Reading an Interface: Helical Minibinder Swaps Against a DUF3168 Domain

The target is a DUF3168 domain-containing protein from Comamonadaceae, and the sequence shown may be only one domain of it. Everything here is computed: both the structures and the verdicts on binding come from a model's view of the interface, and nothing has been measured.

Target sequence: MNYFAVCDNISAILAARVTALRAVTAEQAATHKSAPSGATAVVCFAGEQVIEVISEDAYSAEQTYAVVLMCRGATASGRDDGALVYGIIRALSGSRPLPEERGFLAYSGCDSDFEDNARYYTLTFKIKRMQTIL

Starting minibinder: MTPGERKRFKAGVRKRMGKIQRKMARLFSQQDDVIQAIEASGSSARVARLEARLGELQAQMKQAQADHEVELYYLSL

Co-folded model of the target and the binder:
């Protein structure tokens, strides 16, 4: 299964459940033309680790997806950061981004960084999937 | 590659991926700001400059996506 579909569905879950947040995939951000919102996030695939080779055509893997939340620097209210981070975790943890699969997103961590007067929160979520080699 | 060398290599990949991911978030926010400025502008000359800036940001976003795909490839090794 293409990891683009998981990213699309993560961004859709966030749009539905975290209304203070504009969340887009990296692909959507490259063609973005809609009106702005408050806080912004970009959803991207962040890699996979093979768990087991099943056959010549299939393996199981743990995939990692990143939600990168950007909160503006010193001019933005810092109290909103925590509410957004928790909101993202609550919206995605335990969710099934692909209805045809039984795998669910598991929250695995949050790294923060401060750069160019903006605060960044990189939230990672993991999901176990069977992948077909074509 | 030894397990230690592999660990150090992938740590470098993840560090570069993190920087690219933050750059994409920054570029998306900058595109939002430019779109807002276009919508608020009453000057055709200012709109033309802002549209050129938006095109530059979109090109940088596409390059960041390509750079991210390279790091994903390295991470898969």
């Amino acid at each position: 299964m293409n990891y683009f579909a998981v990213c699309d569905n993560i961004s859709a879950i966030l749009a539905a459940r975290v209304t203070a947040l504009r969340a887009v995939t990296a692909e959507q951000a490259a063609t973005h033309k809609s009106a702005p919102s408050g806080a912004t996030a970009v959803v991207c695939f962040a890699g996979e680790q093979v768990i087991e080779v099943i056959s010549e055509d299939a393996y199981s893997a743990e995939q990692t997806y990143a939600v990168v939340l950007m909160c503006r620097g010193a001019t933005a209210s810092g109290r909103d950061d925590g509410a957004l981070v928790y909101g993202i975790i609550r919206a995605l943890s335990g969710s099934r981004p692909l209805p045809e699969e039984r795998g669910f997103l598991a929250y695995s961590g949050c790294d923060s960084d401060f750069e160019d007067n903006a605060r960044y929160y990189t939230l990672t979520f993991k999901i176990k999937r069977m992948q077909t080699i074509l | 590659m030894t397990p230690g060398e592999r660990k150090r290599f992938k740590a470098g990949v993840r560090k570069r991926m993190g920087k690219i991911q933050r750059k994409m978030a920054r570029l998306f926010s900058q595109q939002d700001d430019v779109i807002q400025a276009i919508e608020a502008s009453g000057s055709s000359a200012r709109v033309a400059r802002l549209e050129a800036r938006l095109g530059e940001l979109q090109a940088q976003m596409k390059q960041a996506q390509a750079d991210h795909e390279v790091e994903l490839y390295y991470l898969s090794l």

The starting design lays two helices against target strands and nearby loops. On helix 1, F28 sits among the target's R22, V24, A29, H32, T40 and V42. Binder R22 pairs with the target's D113 and E115, while D32 and D33 pair with the target's R22 and R72. M17 and Q21 rest on A46 and C44. Helix 2 adds M61, Q65, H68, E69 and L72 along the edge. Each step below tests one or more swaps on the incumbent, the best design so far.

Step 1. The swap is F28Y, on helix 1. F28 packs against the target's R22, V24, A29, H32, T40 and V42. The calculation sees essentially no change, so the incumbent stays. Y28 keeps all of those neighbors except R22. Tyrosine is still a large aromatic, which probably explains why little shifts.

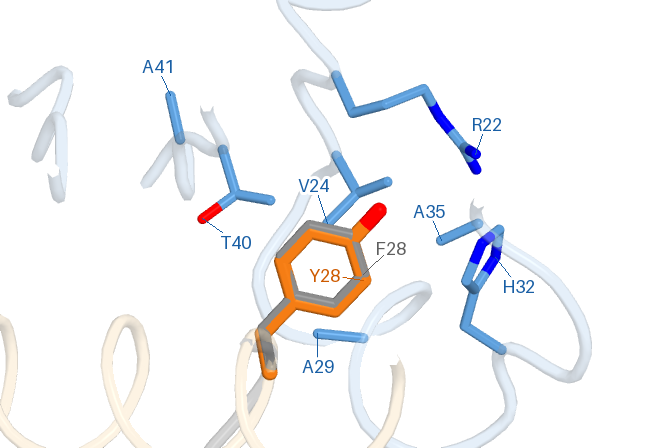
Close-up of F28Y, with the old side chain in gray, the new one in orange and target residues including R22, V24, H32 and T40 in blue. The close-ups each come from a single predicted structure, whose polar contacts are dashed; the description keeps to bonds found in a majority of the models.

Step 2. Next comes D33Q, also on helix 1, where D33 forms a salt bridge with the target's R72. The swap is disfavored by the calculation, and D33 is kept. Q33 still lies against R72 but carries no charge, so losing the ion pair is the likely cost. Hydrogen bonds from Q65 and E69, on helix 2, also disappear.

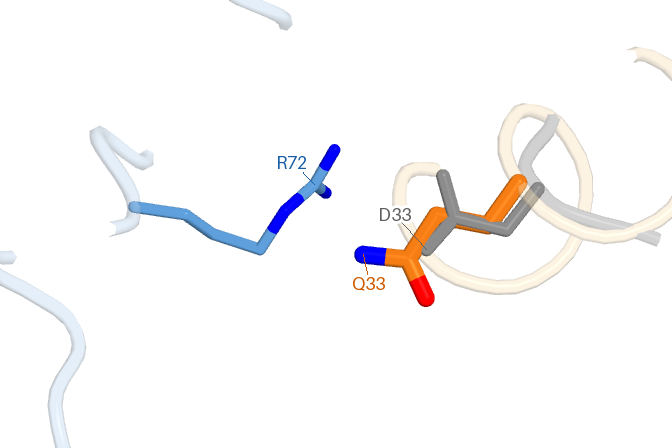
Close-up of D33Q beside the target's R72.

Step 3. Toward the end of helix 1, Q36N shortens a side chain that only grazes the target's P36. The shorter version is predicted to bind better, and it becomes the incumbent. N36 makes only a light contact, now with A35. The contacts don't account for the gain.

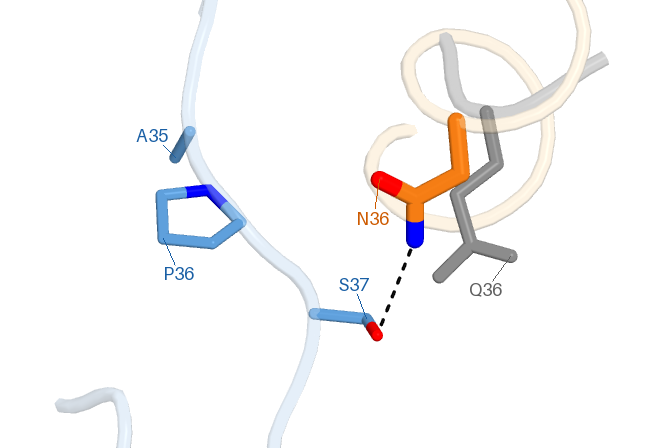
Close-up of Q36N near the target's A35, P36 and S37.

Step 4. Three swaps go in together: Q21E, N36D and Q58K. Q21 packs on the target's C44, N36 lightly meets A35, and Q58, on helix 2, hydrogen-bonds to the backbone of H32. Predicted binding is weaker, so none is carried forward. E21 stays on C44 and D36 touches S34 and A35, but K58 only grazes T31, and I35 loses H32. The missing Q58 hydrogen bond may contribute, though the three effects can't be separated.

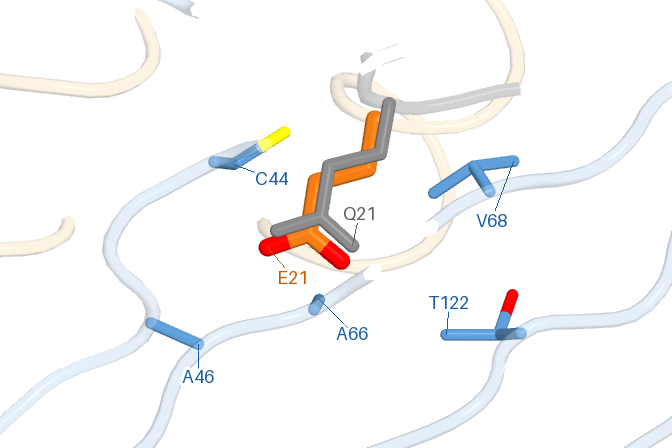
Close-up of Q21E near the target's C44, A46, A66, V68 and T122.

Step 5. This trio is M17Y, R22K and L54N. M17 packs on the target's A46; binder R22 packs on D113 and Y120 and pairs with D113 and E115; L54 has no steady contact. The combination is predicted to bind much worse, and the incumbent stands. The model can't place the variant with confidence, so there are no new contacts to read. Lysine keeps the positive charge at 22, so loss of charge there can't be the reason.

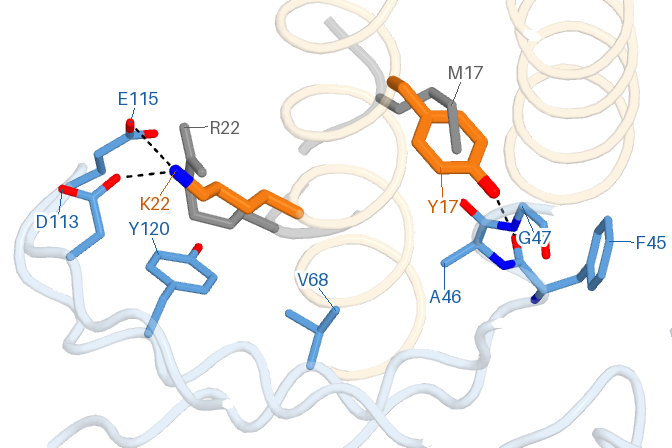
Close-up of R22K and M17Y near target residues including A46, D113, E115 and Y120.

Step 6. Helix 2 takes R46E, Q58K and Q65M. R46 has no steady contact, Q58 hydrogen-bonds to the backbone of the target's H32, and Q65 both packs on A26 and hydrogen-bonds to its backbone. The set comes out behind, a predicted loss, and is dropped. M65 packs on A26 and E27, while K58 only brushes A30 and H32. Two polar contacts have gone, which plausibly outweighs the added packing.

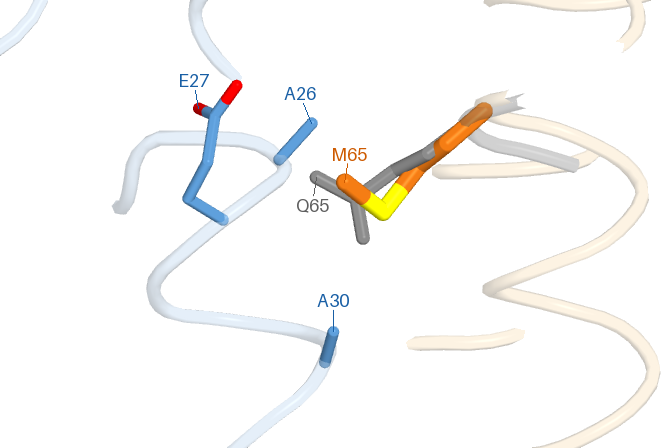
Close-up of Q65M near the target's A26, E27 and A30.

Step 7. Here Q65L stands alone, replacing the same glutamine that packs on the target's A26 and hydrogen-bonds to its backbone. Predicted binding is again weaker, and Q65 remains. L65 packs on E27 instead. A greasy side chain can't replace the hydrogen bond, a likely reason for the loss, even though D32 gains a salt bridge with the target's R22.

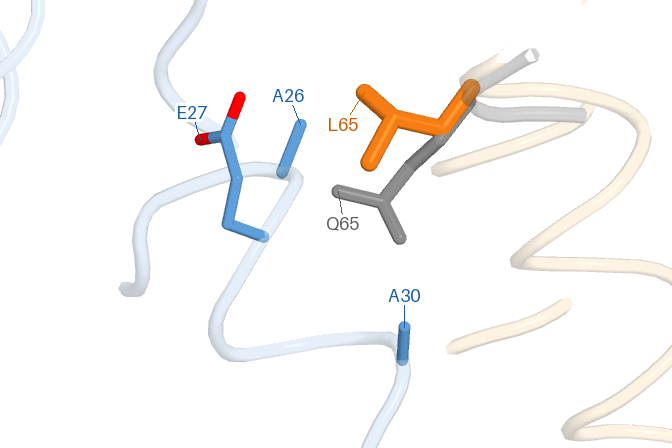
Close-up of Q65L near the target's A26, E27 and A30.

Step 8. The swaps are Q31Y, M61V and K62Y. Q31 hydrogen-bonds to the backbone of the target's A29, M61 packs on A29 and A30, and K62 packs on A30. Together they are predicted to bind worse, so the incumbent holds. Y31 packs on T31, but V61 and Y62 have no steady contact, and F28 moves off R22 and V24. Valine is smaller than methionine, which may explain the lost contact at 61; the share of each swap is unknown.

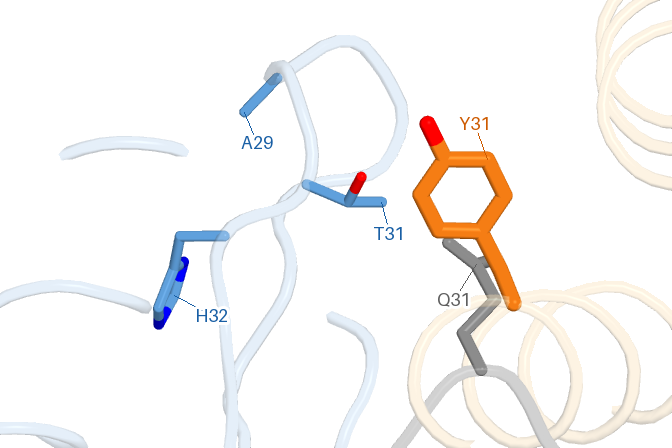
Close-up of Q31Y near the target's A29, T31 and H32.

Step 9. E39K reverses a charge on helix 1 at a residue with no steady target contact. Alone, it is disfavored by the calculation, and E39 stays. K39 merely grazes the target's A35, so the contacts offer no clear explanation.

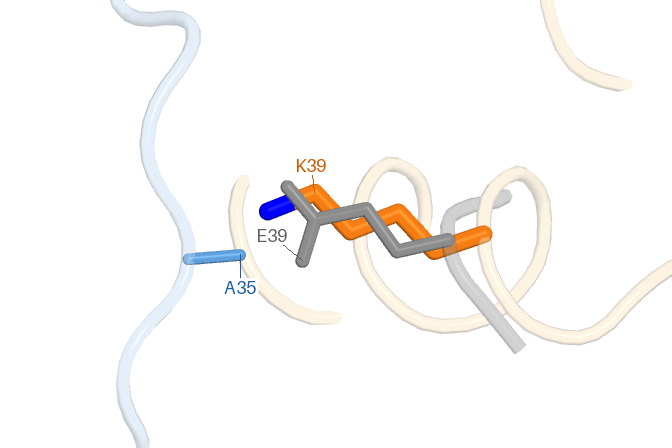
Close-up of E39K near the target's A35.

Step 10. Q21V, E69I and L72F are tried together. Q21 packs on the target's C44, E69 hydrogen-bonds to Y3, and L72 packs on F45 and A46. The result is a large predicted loss, and the incumbent is unchanged. V21 gains packing on V42 and V68, yet I69 has no steady contact and F72 trades A46 for Y3. The extra greasy contact at 21 evidently doesn't rescue the set; isoleucine can't replace the E69 hydrogen bond, which may be part of the cost.

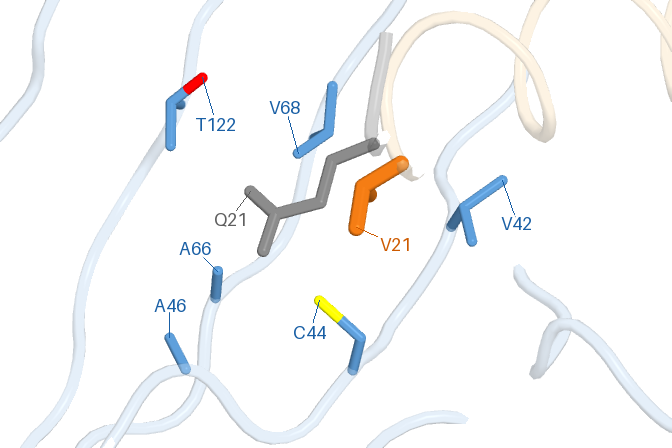
Close-up of Q21V near the target's V42, C44, A46, A66, V68 and T122.

Step 11. The next set is F28E, M61I and K62R. F28 fills its broad patch around the target's V24, A29 and V42, M61 packs on A29 and A30, and K62 packs on A30. Predicted binding is much weaker, and all three are discarded. No confident placement emerges. Putting a charge where an aromatic sat among largely nonpolar neighbors is a plausible cause, but the trio doesn't isolate it.

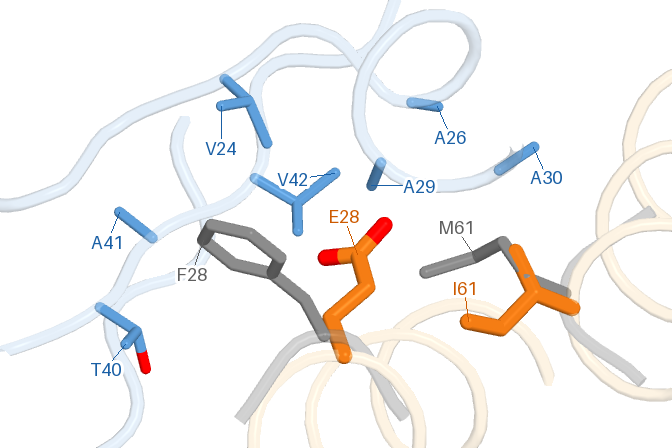
Close-up of F28E and M61I, the variant laid onto the earlier design's pose, with target residues including V24, A29, T40 and V42.

Step 12. Helix 1 receives Q21R, Q31F and I35M. Q21 packs on the target's C44, Q31 hydrogen-bonds to the backbone of A29, and I35 packs on H32, K33 and S34. The calculation puts this far behind the incumbent, which stays. R21 spreads over C44, A66 and V68, F31 packs on A30, and M35 keeps only H32. New salt bridges form from binder R26 and D32, so the count of charged pairs doesn't explain the loss; the lost hydrogen bond at 31 may matter.

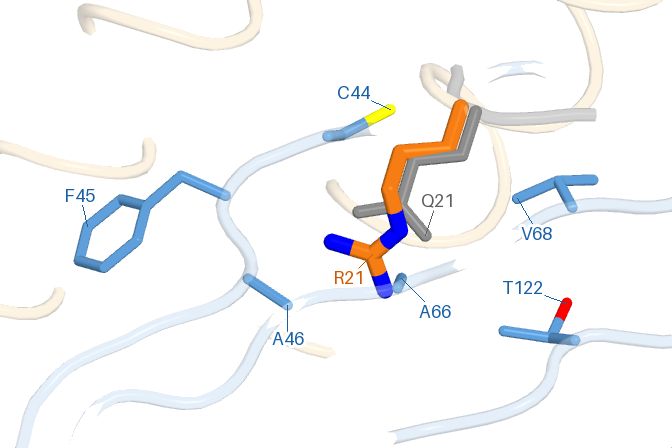
Close-up of Q21R near the target's C44, F45, A46, A66, V68 and T122.

Step 13. D32V, N36D and E39K arrive together. D32 hydrogen-bonds to the target's H32, N36 lightly touches A35, and E39 has no steady contact. This set is predicted to bind better and becomes the incumbent. V32 packs on R22, A23 and H32, D36 forms a salt bridge with R22, and K39 still has no steady contact. An acid facing an arginine is a reasonable source of gain, but the credit can't be divided among the three.

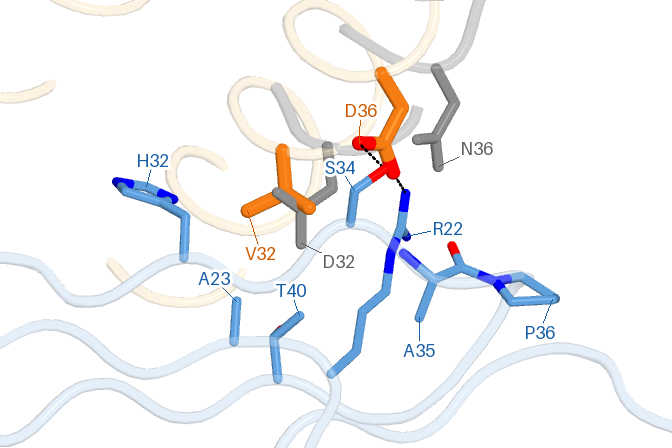
Close-up of D32V and N36D near target residues including R22, A23, H32 and A35.

Step 14. K39D flips the charge at 39 once more, with K39 free of steady target contact. There is no meaningful predicted difference, and K39 is kept. D39 has no steady contact either, which fits the flat result.

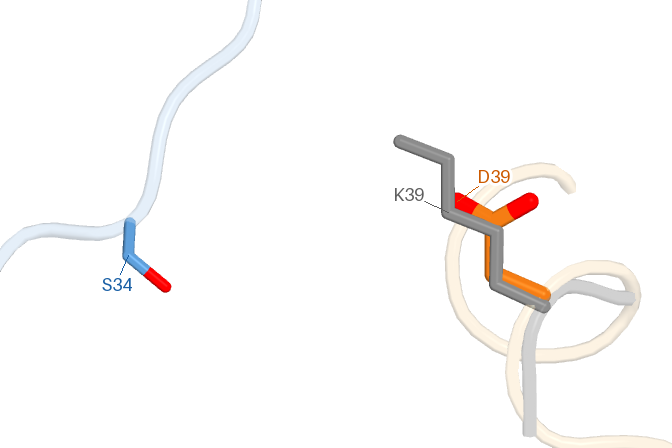
Close-up of K39D near the target's S34.

Step 15. Near the end of helix 2, L75W enlarges a residue that lightly touches the target's A46 and G47. Predicted binding holds level, so L75 remains. W75 grazes G47 and E48; the added bulk finds no firm packing, the probable reason it changes little.

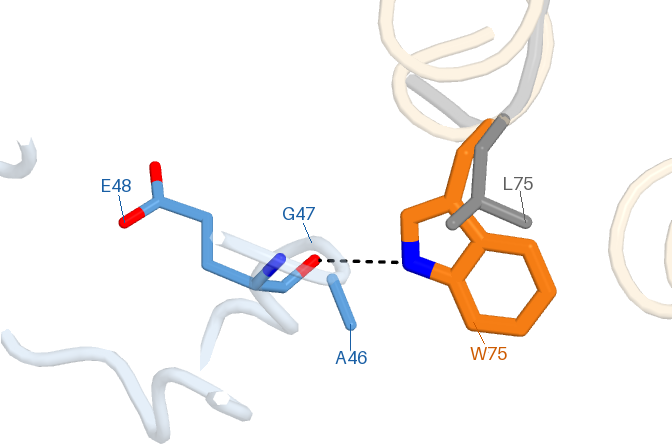
Close-up of L75W near the target's A46, G47 and E48.

Step 16. The swaps are M17Y, D36N and H68M. M17 packs on the target's A46, D36 pairs with R22, and H68 packs on C44. The trio is predicted to bind worse and is set aside. Y17 stays on A46 and adds a hydrogen bond to backbone there, but N36 only grazes R22 and M68 only grazes C44. Asparagine has no charge to offer R22, a likely part of the loss.

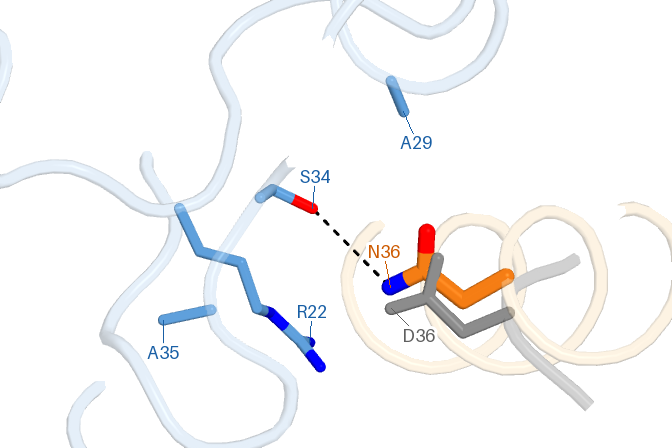
Close-up of D36N near the target's R22, A29, S34 and A35.

Step 17. Q21I, R26Q and L75V are combined. Q21 packs on the target's C44, R26 lightly touches M70 and Y120, and L75 brushes A46 and G47. The calculation disfavors the set, and the incumbent survives. I21 adds V68, Q26 adds a light touch on D116, and V75 is much as before. M24 loses C44, but these contacts don't clearly explain the result.

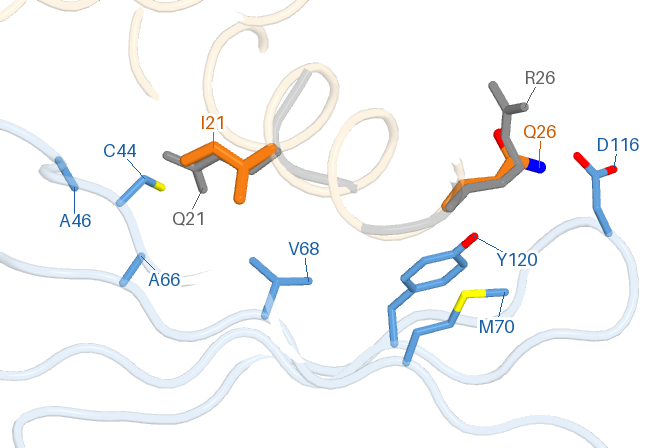
Close-up of Q21I and R26Q near target residues including C44, V68, D116 and Y120.

Step 18. Helix 1 takes M17I, R22G and F28Y. M17 packs on the target's A46, binder R22 packs on D113 and Y120 and pairs with D113 and E115, and F28 packs on A23, V24, T25, T40 and V42. A large predicted loss follows, and nothing is carried forward. I17 has no steady contact, G22 barely meets V68 and Y120, and Y28 still packs broadly. Glycine has no side chain to pair with the acids, which probably costs a good deal, though the swaps came together.

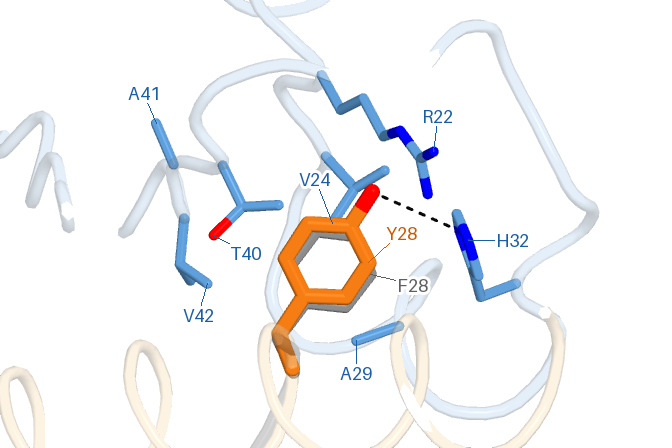
Close-up of F28Y near target residues including R22, V24, H32, T40 and V42.

The overall best is the incumbent from step 13. It differs from the starting design by D32V, Q36D (reached through N36) and E39K, and is predicted to bind much better than that start.

Final minibinder: MTPGERKRFKAGVRKRMGKIQRKMARLFSQQVDVIDAIKASGSSARVARLEARLGELQAQMKQAQADHEVELYYLSL

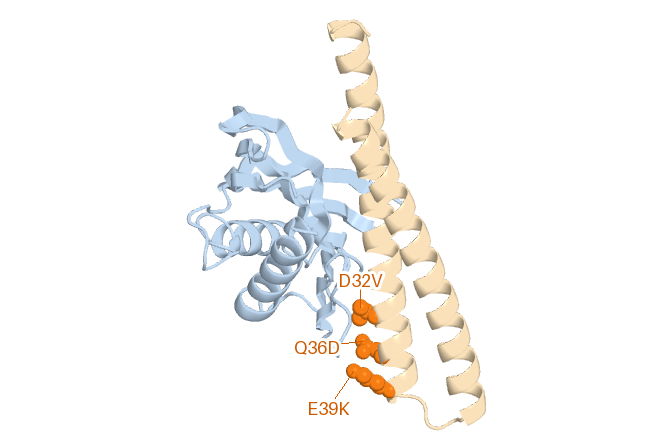
The whole final complex, target in pale blue and binder in pale orange, with the side chains that differ from the start as orange spheres.

What does this target want from a binder? The predictions favor a helix that matches its charges and fills its nonpolar patch. An acid at 33, facing the target's R72, has the clearest support, because D33Q was tested alone. At 36, asparagine beat glutamine alone, and aspartate pairs with the target's R22 in the best design; yet D36 also appeared in a losing set, so its value may depend on its partners. Valine at 32 belongs to the winning trio but was never isolated.

At 28, keep a large aromatic: tyrosine alone was neutral, and the set with glutamate fell far behind. At binder position 22, arginine facing D113 and E115 looks worth keeping, since the sets with lysine and glycine both did much worse, though neither isolates it. Position 65 favors glutamine, which can hydrogen-bond to backbone; leucine alone was worse. At 21, sets carrying glutamate, valine, arginine or isoleucine all lost, so glutamine is the cautious choice. M17 likewise lost only in company.

Avoid trading a specific polar contact for grease, and don't expect much from swaps at the rim: 75 tolerated tryptophan without gain, and the effect of charge at 39 depended on the background.